Target, a DUF427 domain-containing protein from Aurantimonadaceae (the sequence may be one domain of it): MTYASPAETRERITIEPSDRPVVVTFHDAVIASTKNSQILNEKGRDPVVYVPMGDVEMAFLEKTPKTTTCPFKGEASYWSISAEGAGAQDAIWAYESPREGVEAIAGHMAFDPRYFRVVVG
Starting binder, a nanobody: DVQLVESGGGLVQAGGSLRLSCAASGFTFSDYHMYWGRQAPGKGREWVSGIMWDGDFTAYASSVKGRFTISRDNAKNTLYLQMNNLKPEDTALYYCVKPDGEDDWSEQQFDENDYWGQGTQVTVSS

The two are predicted to dock like this:
Amino acid sequence: MTYASPAETRERITIEPSDRPVVVTFHDAVIASTKNSQILNEKGRDPVVYVPMGDVEMAFLEKTPKTTTCPFKGEASYWSISAEGAGAQDAIWAYESPREGVEAIAGHMAFDPRYFRVVVG
Amino acid sequence: DVQLVESGGGLVQAGGSLRLSCAASGFTFSDYHMYWGRQAPGKGREWVSGIMWDGDFTAYASSVKGRFTISRDNAKNTLYLQMNNLKPEDTALYYCVKPDGEDDWSEQQFDENDYWGQGTQVTVSS
Repeated sequence: MTYASPAETRERITIEPSDRPVVVTFHDAVIASTKNSQILNEKGRDPVVYVPMGDVEMAFLEKTPKTTTCPFKGEASYWSISAEGAGAQDAIWAYESPREGVEAIAGHMAFDPRYFRVVVG
Repeated sequence: DVQLVESGGGLVQAGGSLRLSCAASGFTFSDYHMYWGRQAPGKGREWVSGIMWDGDFTAYASSVKGRFTISRDNAKNTLYLQMNNLKPEDTALYYCVKPDGEDDWSEQQFDENDYWGQGTQVTVSS
């Protein structure tokens, strides 16, 4: 596995705390609500909202064996959701031990926009 | 519809070179990481190489590192694999692979939801 240096990571990725209200829904269920998010910006990409795990309704979620590894962010773990008679496999992820340069997203989750509506007020 | 069409395979003597191409359509190519995979007869699928959506980061399986070079041309929606110093053990059906999600970077493993092309045969004679 080839990993980026911290300098390469800081050149590509910035993370900013936000006190804007964030509500994450899956169909009609509110899965997360927070005013304490981390906004990850990657060069050439749309921002990704990372929500503290403590603000996520974990009862809807089941951790799966899926992992991926980003050379900048580290290893991602995945969760599936079941709510409102529907499900989405591996639709939520977190970097549980993020690499140097992206430590701010430790303890936070991101939500696949194909399945979740993420509203920032 | 995602479509991945590989080409450039063929029969080559050991030590030779081939360049594979993959024409991609049905999605925004420049938003996605891309991979090459291969499958030899009677074996499972093997991850060969990956390249990030913008081309700024590449990775290789240890068996091909130093011999193969992955590249992409986002203006032409095309993925490439330059294969040098080919060996008989490189004989396989080679596939262009698109991950399901834009942020799905992984090495040495494929996900069941990844999209695969039809493949192009590479045969290396001794």

The site on the target was a patch where loops, strand and helix met. Met1 to Ala4 and Pro71 and Phe72 offered mostly apolar or small surfaces, Thr67 to Thr69 formed a polar strand, and Arg12, Lys43, Arg45 and Lys66 supplied positive charge. Glu8, and Glu42 nearby, were the negative exceptions.

The nanobody met this patch chiefly through its second and third binding loops, CDR2 and CDR3. In CDR2, Met52 and Phe57 lay against target Pro71, Trp53 covered target Lys43, Gly44 and Arg45, and Asp54 formed a salt bridge with target Arg12. In CDR3, Trp105 sat against target Thr69, Cys70 and Pro71, among several acidic residues. Numbering runs straight along each chain rather than following an antibody scheme.

Every structure and every binding outcome here was computed, not measured, so whether any of these proteins really binds is unknown. Each mutant was compared with the reference, meaning the best design up to that point.

The first mutant changed two CDR2 neighbors, Met52Leu/Trp53Arg. The predicted binding call for the pair against the target was a loss. In the reference, binder Met52 packed against target Pro71 and Phe72, while binder Trp53 lay over target Lys43, Gly44 and Arg45. The mutant's placement was too uncertain to show new contacts. A likely factor was charge: Arg53 would bring a positive side chain to a positive part of the target. The share due to Leu52 could not be separated, and the reference stayed as it was.

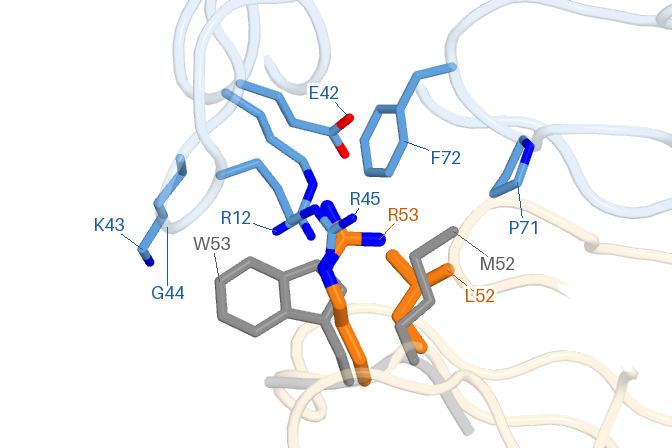
Met52Leu/Trp53Arg, with the old side chains in gray, the new ones in orange and target residues, including Lys43, Gly44, Arg45, Pro71 and Phe72, in blue. Each close-up shows one of several predicted models, with close polar atoms joined by dashes; the discussion ignores those that don't recur across predictions.

Next came Phe57Leu/Trp105His/Ser106Thr, spanning CDR2 and CDR3. After these mutations, the binder was predicted to hold on to the target more loosely than the reference did. Binder Phe57 had packed on target Thr2 and Pro71. Binder Trp105 had packed on target Thr69, Cys70 and Pro71 and hydrogen bonded to Thr69, while Ser106 only grazed the strand. No reliable placement emerged for the mutant. Two large aromatic side chains had given way to smaller ones, which may have cost apolar contact, but the three mutations were never separated. The reference was kept.

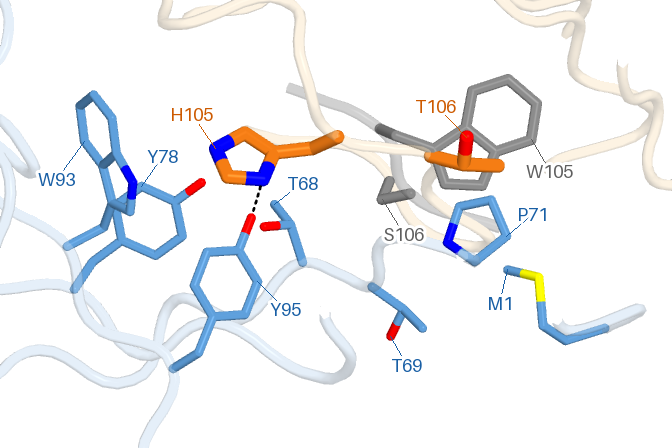
Trp105His and Ser106Thr beside target residues Met1, Thr68, Thr69 and Pro71.

Trp105Phe was then tested alone. It rendered the binder more potent at binding the target, by prediction. Binder Trp105 had both packed on and hydrogen bonded to target Thr69; Phe105 kept the packing on target Pro71 but showed neither hydrogen bond. Elsewhere, binder Asp103 lost its salt bridge with target Arg45, and binder Asp104 gained one with target Lys73 while coming near the like-charged Glu42. The listed contacts do not explain the gain. At most, they suggest that a smaller, purely apolar aromatic ring was well tolerated against Pro71. Phe105 was carried forward into the new reference.

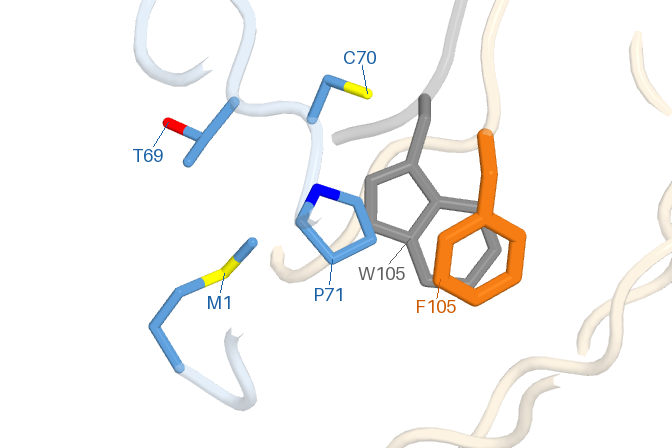
Trp105Phe beside target residues Met1, Thr69, Cys70 and Pro71.

Phe57Ile returned to CDR2. The binder bearing it underperformed the reference by a wide margin in the computed ranking. In that reference, binder Phe57 filled a largely apolar surface made by target Thr2, Ala4, Pro71 and Phe72. The position of Ile57 could not be assigned with confidence. Isoleucine is apolar too, so the probable deficit was its smaller size and missing aromatic ring. Phe57 remained.

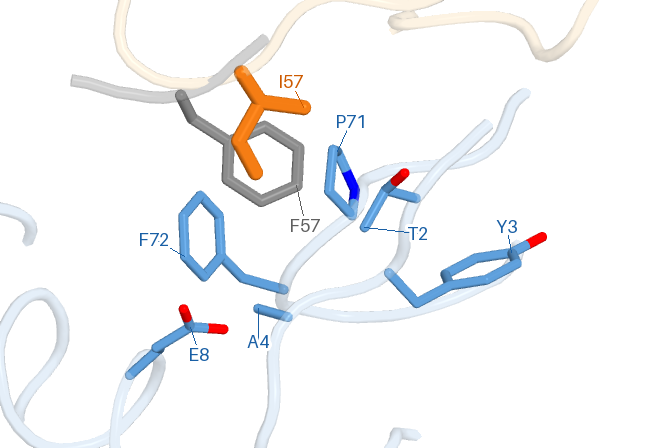
Phe57Ile beside target residues Thr2, Tyr3, Ala4, Pro71 and Phe72.

Phe105Trp/Ser106Arg put tryptophan back into CDR3 and placed a large positive side chain beside it. The predicted binding call for this mutant against the target was a large loss. Binder Phe105 had packed on target Pro71, and Ser106 had merely skimmed target Thr68 and Thr69; the mutant's own contacts were unresolved. The setback agreed with the earlier preference for phenylalanine over tryptophan, but how much Arg106 added is unknown. The reference did not change.

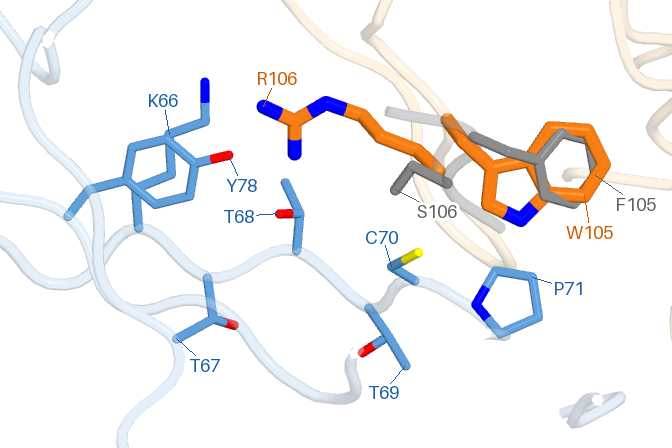
Phe105Trp/Ser106Arg, laid onto the earlier design's pose, beside target residues Thr68, Thr69, Cys70 and Pro71.

Met52Ile/Gly101Asp/Ser106Lys combined one CDR2 mutation with two in CDR3. After it, the binder was expected to hold on to the target more tightly than the reference did. Ile52 kept its packing on target Phe72 but no longer touched Arg12. Asp101 formed a salt bridge with target Lys66, where glycine had offered no side chain, and Lys106 made no lasting contact. The binder also shifted on the target: Phe57 reached Tyr3, and Asp104 gained packing on Thr68 and a hydrogen bond to the backbone of Thr69, while some links to target Arg45 and Arg114 disappeared. The new opposite-charge pairing may have helped, though no single mutation can claim the gain. All three were carried forward.

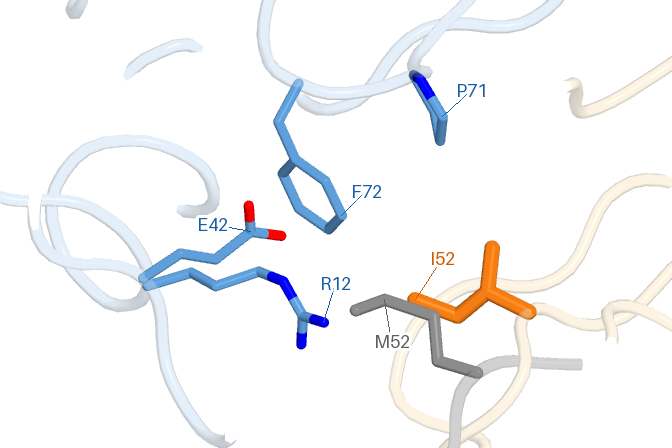
Met52Ile beside target residues Arg12, Glu42, Pro71 and Phe72.

Asp56Asn/Asp104Phe/Phe105Tyr came next. By prediction, the triple mutation rendered the binder far less potent at binding the target. Binder Asp56 had bridged target Arg12 and Lys43, Asp104 had engaged target Thr68 and Thr69, and Phe105 had packed on target Met1 and Pro71. The model could not settle the mutant's pose. Two negative charges were gone from beside a positive surface, a plausible cost, but the blame cannot be divided among the three. The reference stood.

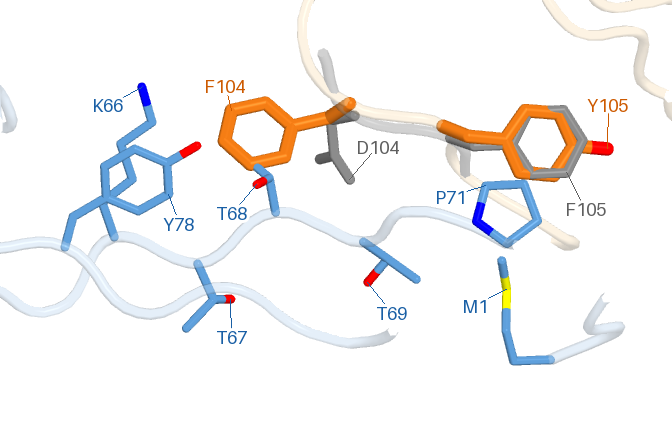
Asp104Phe and Phe105Tyr, laid onto the earlier design's pose, beside target residues Met1, Thr68, Thr69 and Pro71.

Asp101Glu was a single mutation that preserved charge. The binder bearing it underperformed the reference, and the predicted drop was large. Binder Asp101 had formed a salt bridge with target Lys66; whether Glu101 could do the same was unclear, as its placement was not dependable. Since the charge was unchanged, the longer side chain was the likely problem. Asp101 was retained.

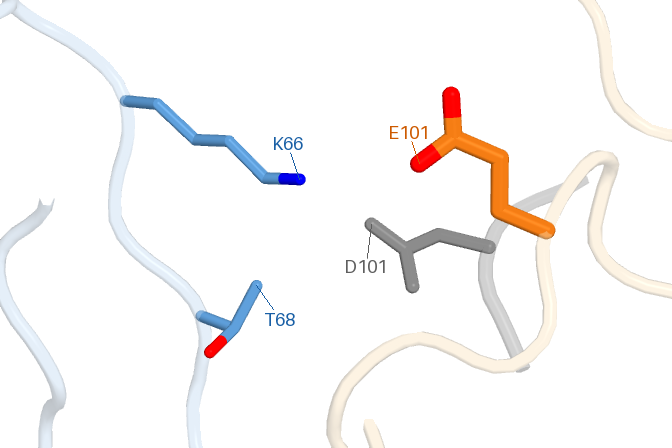
Asp101Glu, laid onto the earlier design's pose, beside target residues Lys66 and Thr68.

Asp54Ser/Glu107Tyr altered both loops. The predicted binding call against the target was again a large loss. Binder Asp54 had held a salt bridge with target Arg12, and binder Glu107 had packed on target Met1 and Thr2 while hydrogen bonding to Thr2. No trustworthy new contacts could be read. Serine is neutral and cannot replace the bridge to Arg12, which may have contributed; the effect of Tyr107 was not isolated. Neither mutation was kept.

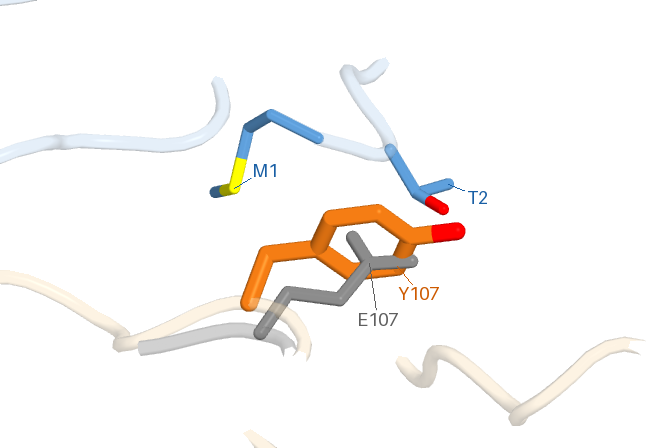
Glu107Tyr, laid onto the earlier design's pose, beside target residues Met1 and Thr2.

Ile52Val/Asp104Ser/Phe105Val trimmed three side chains. After these mutations, the binder was predicted to hold on to the target far more loosely than the reference did. Binder Ile52 had packed on target Phe72, Asp104 had contacted target Thr68 and Thr69, and Phe105 had covered target Met1 and Pro71. The mutant's arrangement remained unresolved. Smaller side chains probably left less contact, although the three effects are entangled. The reference was unchanged.

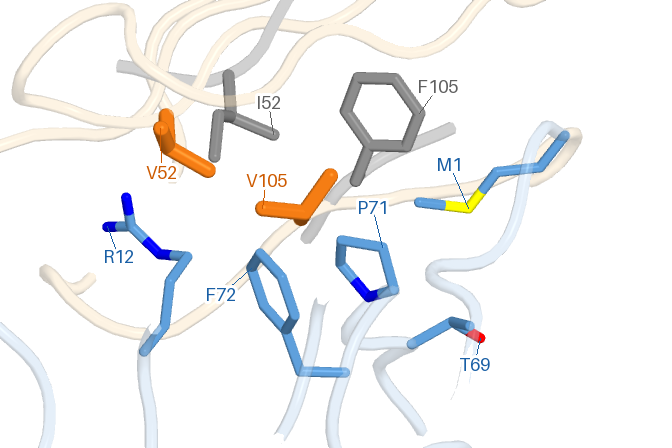
Ile52Val and Phe105Val beside target residues Met1, Arg12, Thr69, Pro71 and Phe72.

Trp53Gln/Glu107Leu followed. By prediction, it rendered the binder neither more nor less potent at binding the target. Gln53 only brushed the positive surface that Trp53 had packed on, whereas Leu107 packed on target Met1, Thr69 and Pro71. The binder shifted, giving up the salt bridges from Asp56 to target Arg12 and Lys43 and from Asp101 to target Lys66, while Asp54 gained one with Lys43 and Asp100 one with Arg114. Apolar gains at Leu107 may have offset losses elsewhere. With no advantage predicted, the mutant was not carried forward.

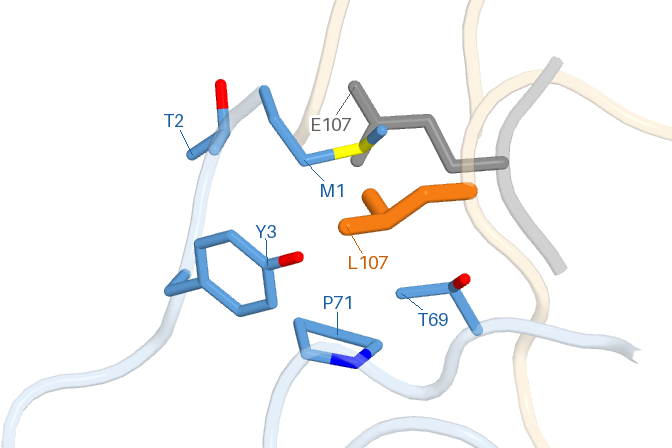
Glu107Leu, with the old binder laid onto the new pose, beside target residues Met1, Thr2, Thr69 and Pro71.

Trp53Leu/Ala59Leu placed leucine at two CDR2 positions. The binder bearing both underperformed the reference badly in the computed ranking. Binder Trp53 had packed on target Gly44 and Arg45, and the small Ala59 on target Thr2. The new contacts could not be determined. Loss of the broad aromatic side chain at 53 and added bulk at 59 are both possible causes, and this mutant could not tell them apart. The reference was retained.

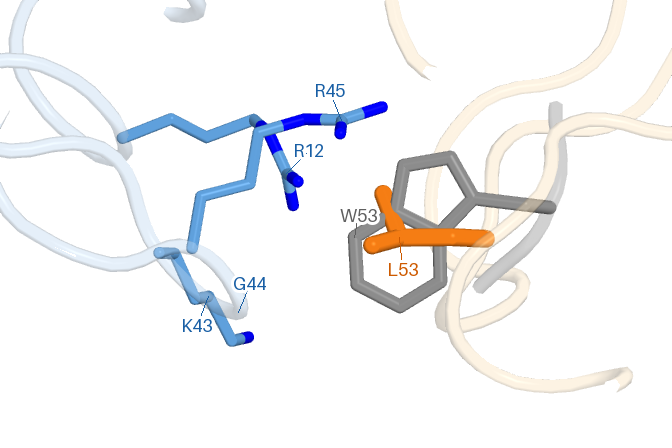
Trp53Leu beside target residues Arg12, Lys43, Gly44 and Arg45.

Glu102Pro/Glu107Thr changed two acidic CDR3 residues. The predicted binding call for this mutant against the target was a large gain. Neither Glu102 nor Pro102 made a lasting contact with the target. Thr107 preserved the packing on target Met1 and Thr2 and the hydrogen bond to the backbone of Thr2, but not the additional bond to that residue's side chain. Binder Phe105 also stopped touching Met1. The contacts therefore do not account for the improvement, and the pair left its source open. Both mutations joined the reference.

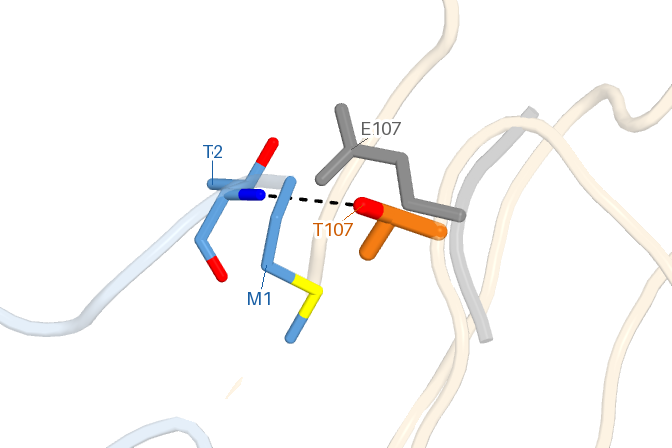
Glu107Thr beside target residues Met1 and Thr2.

His33Asp/Asp104Asn/Thr107Gln reached into CDR1 as well as CDR3. After it, the binder was modelled as holding on to the target far more loosely than the reference did. Asp33 gained a salt bridge with target Arg45, and Gln107 reproduced the contacts of Thr107. Asn104, however, exchanged its contacts with target Thr68 and Thr69 for hydrogen bonds to Tyr78 and Tyr95. The binder shifted, and the Asp101 bridge to target Lys66 disappeared, as did the backbone pairing of Phe105 with Thr69. Those losses may have outweighed the new bridge, but no one mutation can be singled out. The reference held.

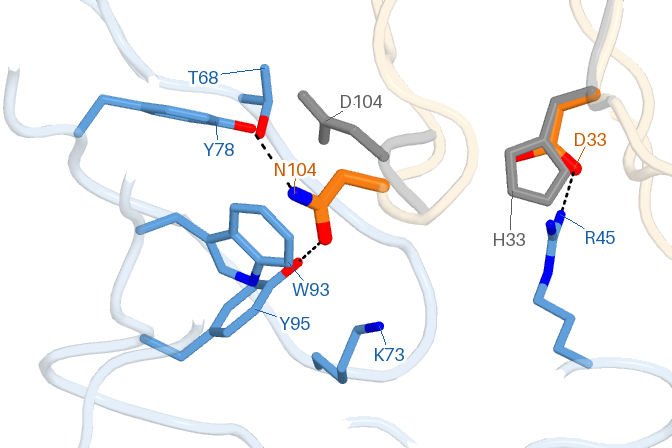
His33Asp and Asp104Asn, with the old binder laid onto the new pose, beside target residues Arg45, Thr68, Tyr78 and Tyr95.

Phe57Leu/Asp101Thr tested one position in each main loop. By prediction, it rendered the binder far less potent at binding the target. Binder Phe57 had packed across target Thr2, Tyr3, Ala4, Pro71 and Phe72, and Asp101 had bridged target Lys66. No firm pose was available for the mutant. Threonine carries no charge to pair with Lys66, and leucine lacks an aromatic ring, so either could have hurt. Both original residues stayed.

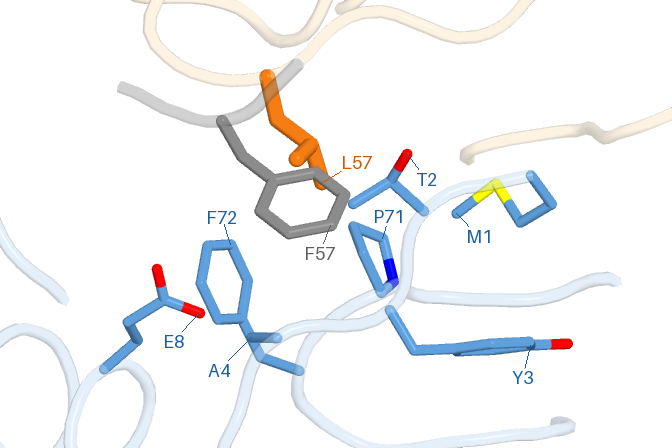
Phe57Leu beside target residues Thr2, Tyr3, Ala4, Pro71 and Phe72.

Trp53Leu was now examined without a partner. The binder bearing it underperformed the reference by a large predicted margin. Leu53 still packed on target Gly44 and Arg45, so the direct contacts alone do not explain the fall. The binder had shifted, however: Ile52 moved from target Phe72 to Arg12, and the salt bridges from Asp56 to Arg12 and from Asp101 to Lys66 were lost. The smaller, non-aromatic leucine may have supported the original placement less well. Trp53 was kept.

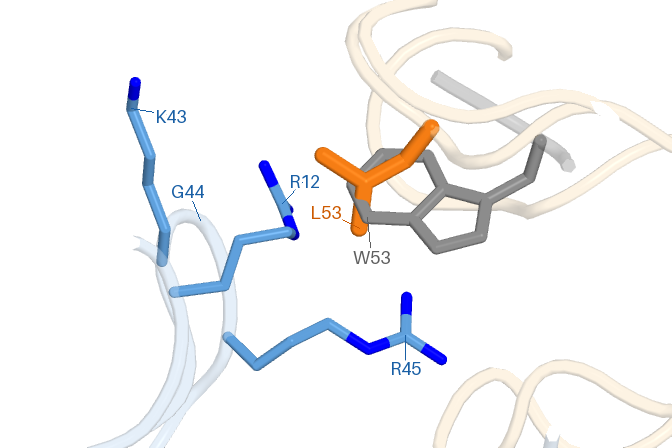
Trp53Leu beside target residues Arg12, Lys43, Gly44 and Arg45.

Thr107Glu restored glutamate at 107 while Pro102 stayed in place. The predicted binding call against the target was a loss. Glu107 retained the contacts of Thr107 with target Met1 and Thr2, added a hydrogen bond to the side chain of Thr2, and accompanied renewed packing of Phe105 on Met1. More contact thus came with a poorer prediction. The smaller, uncharged threonine may simply have suited this spot better. Thr107 remained in the reference.

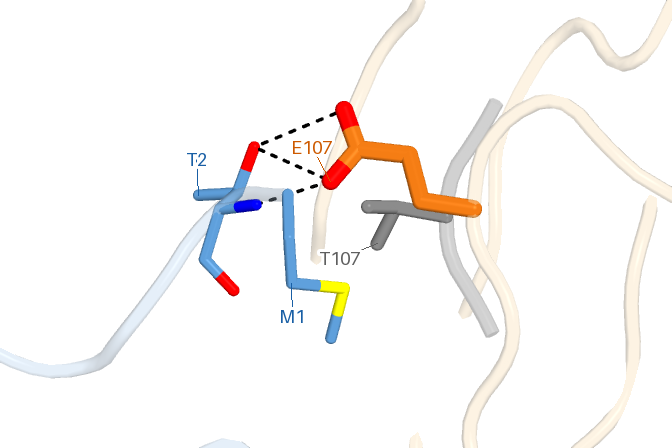
Thr107Glu beside target residues Met1 and Thr2.

The reference left standing was the overall best, predicted to bind far better than the starting design. It carried Met52Ile, Gly101Asp, Glu102Pro, Trp105Phe, Ser106Lys and Glu107Thr.

Final binder: DVQLVESGGGLVQAGGSLRLSCAASGFTFSDYHMYWGRQAPGKGREWVSGIIWDGDFTAYASSVKGRFTISRDNAKNTLYLQMNNLKPEDTALYYCVKPDDPDDFKTQQFDENDYWGQGTQVTVSS

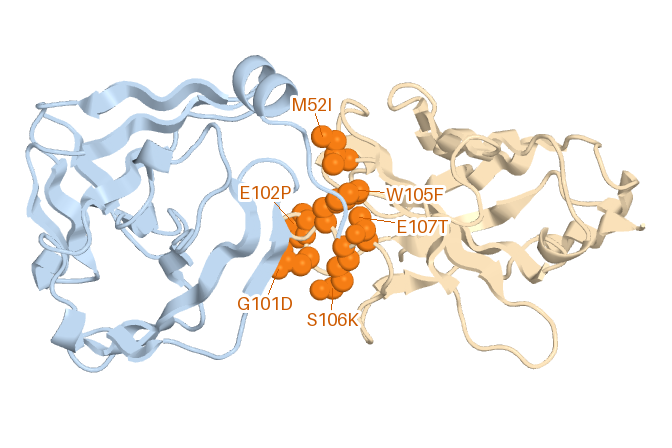
The whole final complex, with the target in pale blue, the binder in pale orange and the side chains that differ from the start as orange spheres.

The predictions favor a binder that pairs aromatic packing with well-placed negative charge. At binder position 57, they favor phenylalanine against target Thr2 to Ala4, Pro71 and Phe72; isoleucine alone fared far worse, and leucine appeared only in losing combinations. At 53, tryptophan over target Gly44 and Arg45 is favored over leucine, while glutamine matched the reference only alongside Leu107. At 105, phenylalanine beat tryptophan directly; histidine, tyrosine and valine all failed in company.

Aspartate at 101 suits target Lys66, and even glutamate was predicted to be far worse. Aspartates at 54 and 56 face target Arg12, with 56 also reaching Lys43, and Asp104 meets target Thr68 and Thr69. Replacing any of these three coincided with a large loss, but always alongside other mutations. Asp103 also bridges target Arg45 in the final model, though it was never varied.

At 107, threonine against target Met1 and Thr2 is favored over glutamate once Pro102 is present. Isoleucine at 52, lysine at 106 and proline at 102 arrived in successful combinations, so their individual value remains open. The advice is to avoid shrinking Phe57 or Trp53, to avoid lengthening Asp101, and to be wary of adding positive charge opposite target Arg45. Extra contacts alone are a poor guide: some mutants gained hydrogen bonds or salt bridges and were still predicted to bind less well.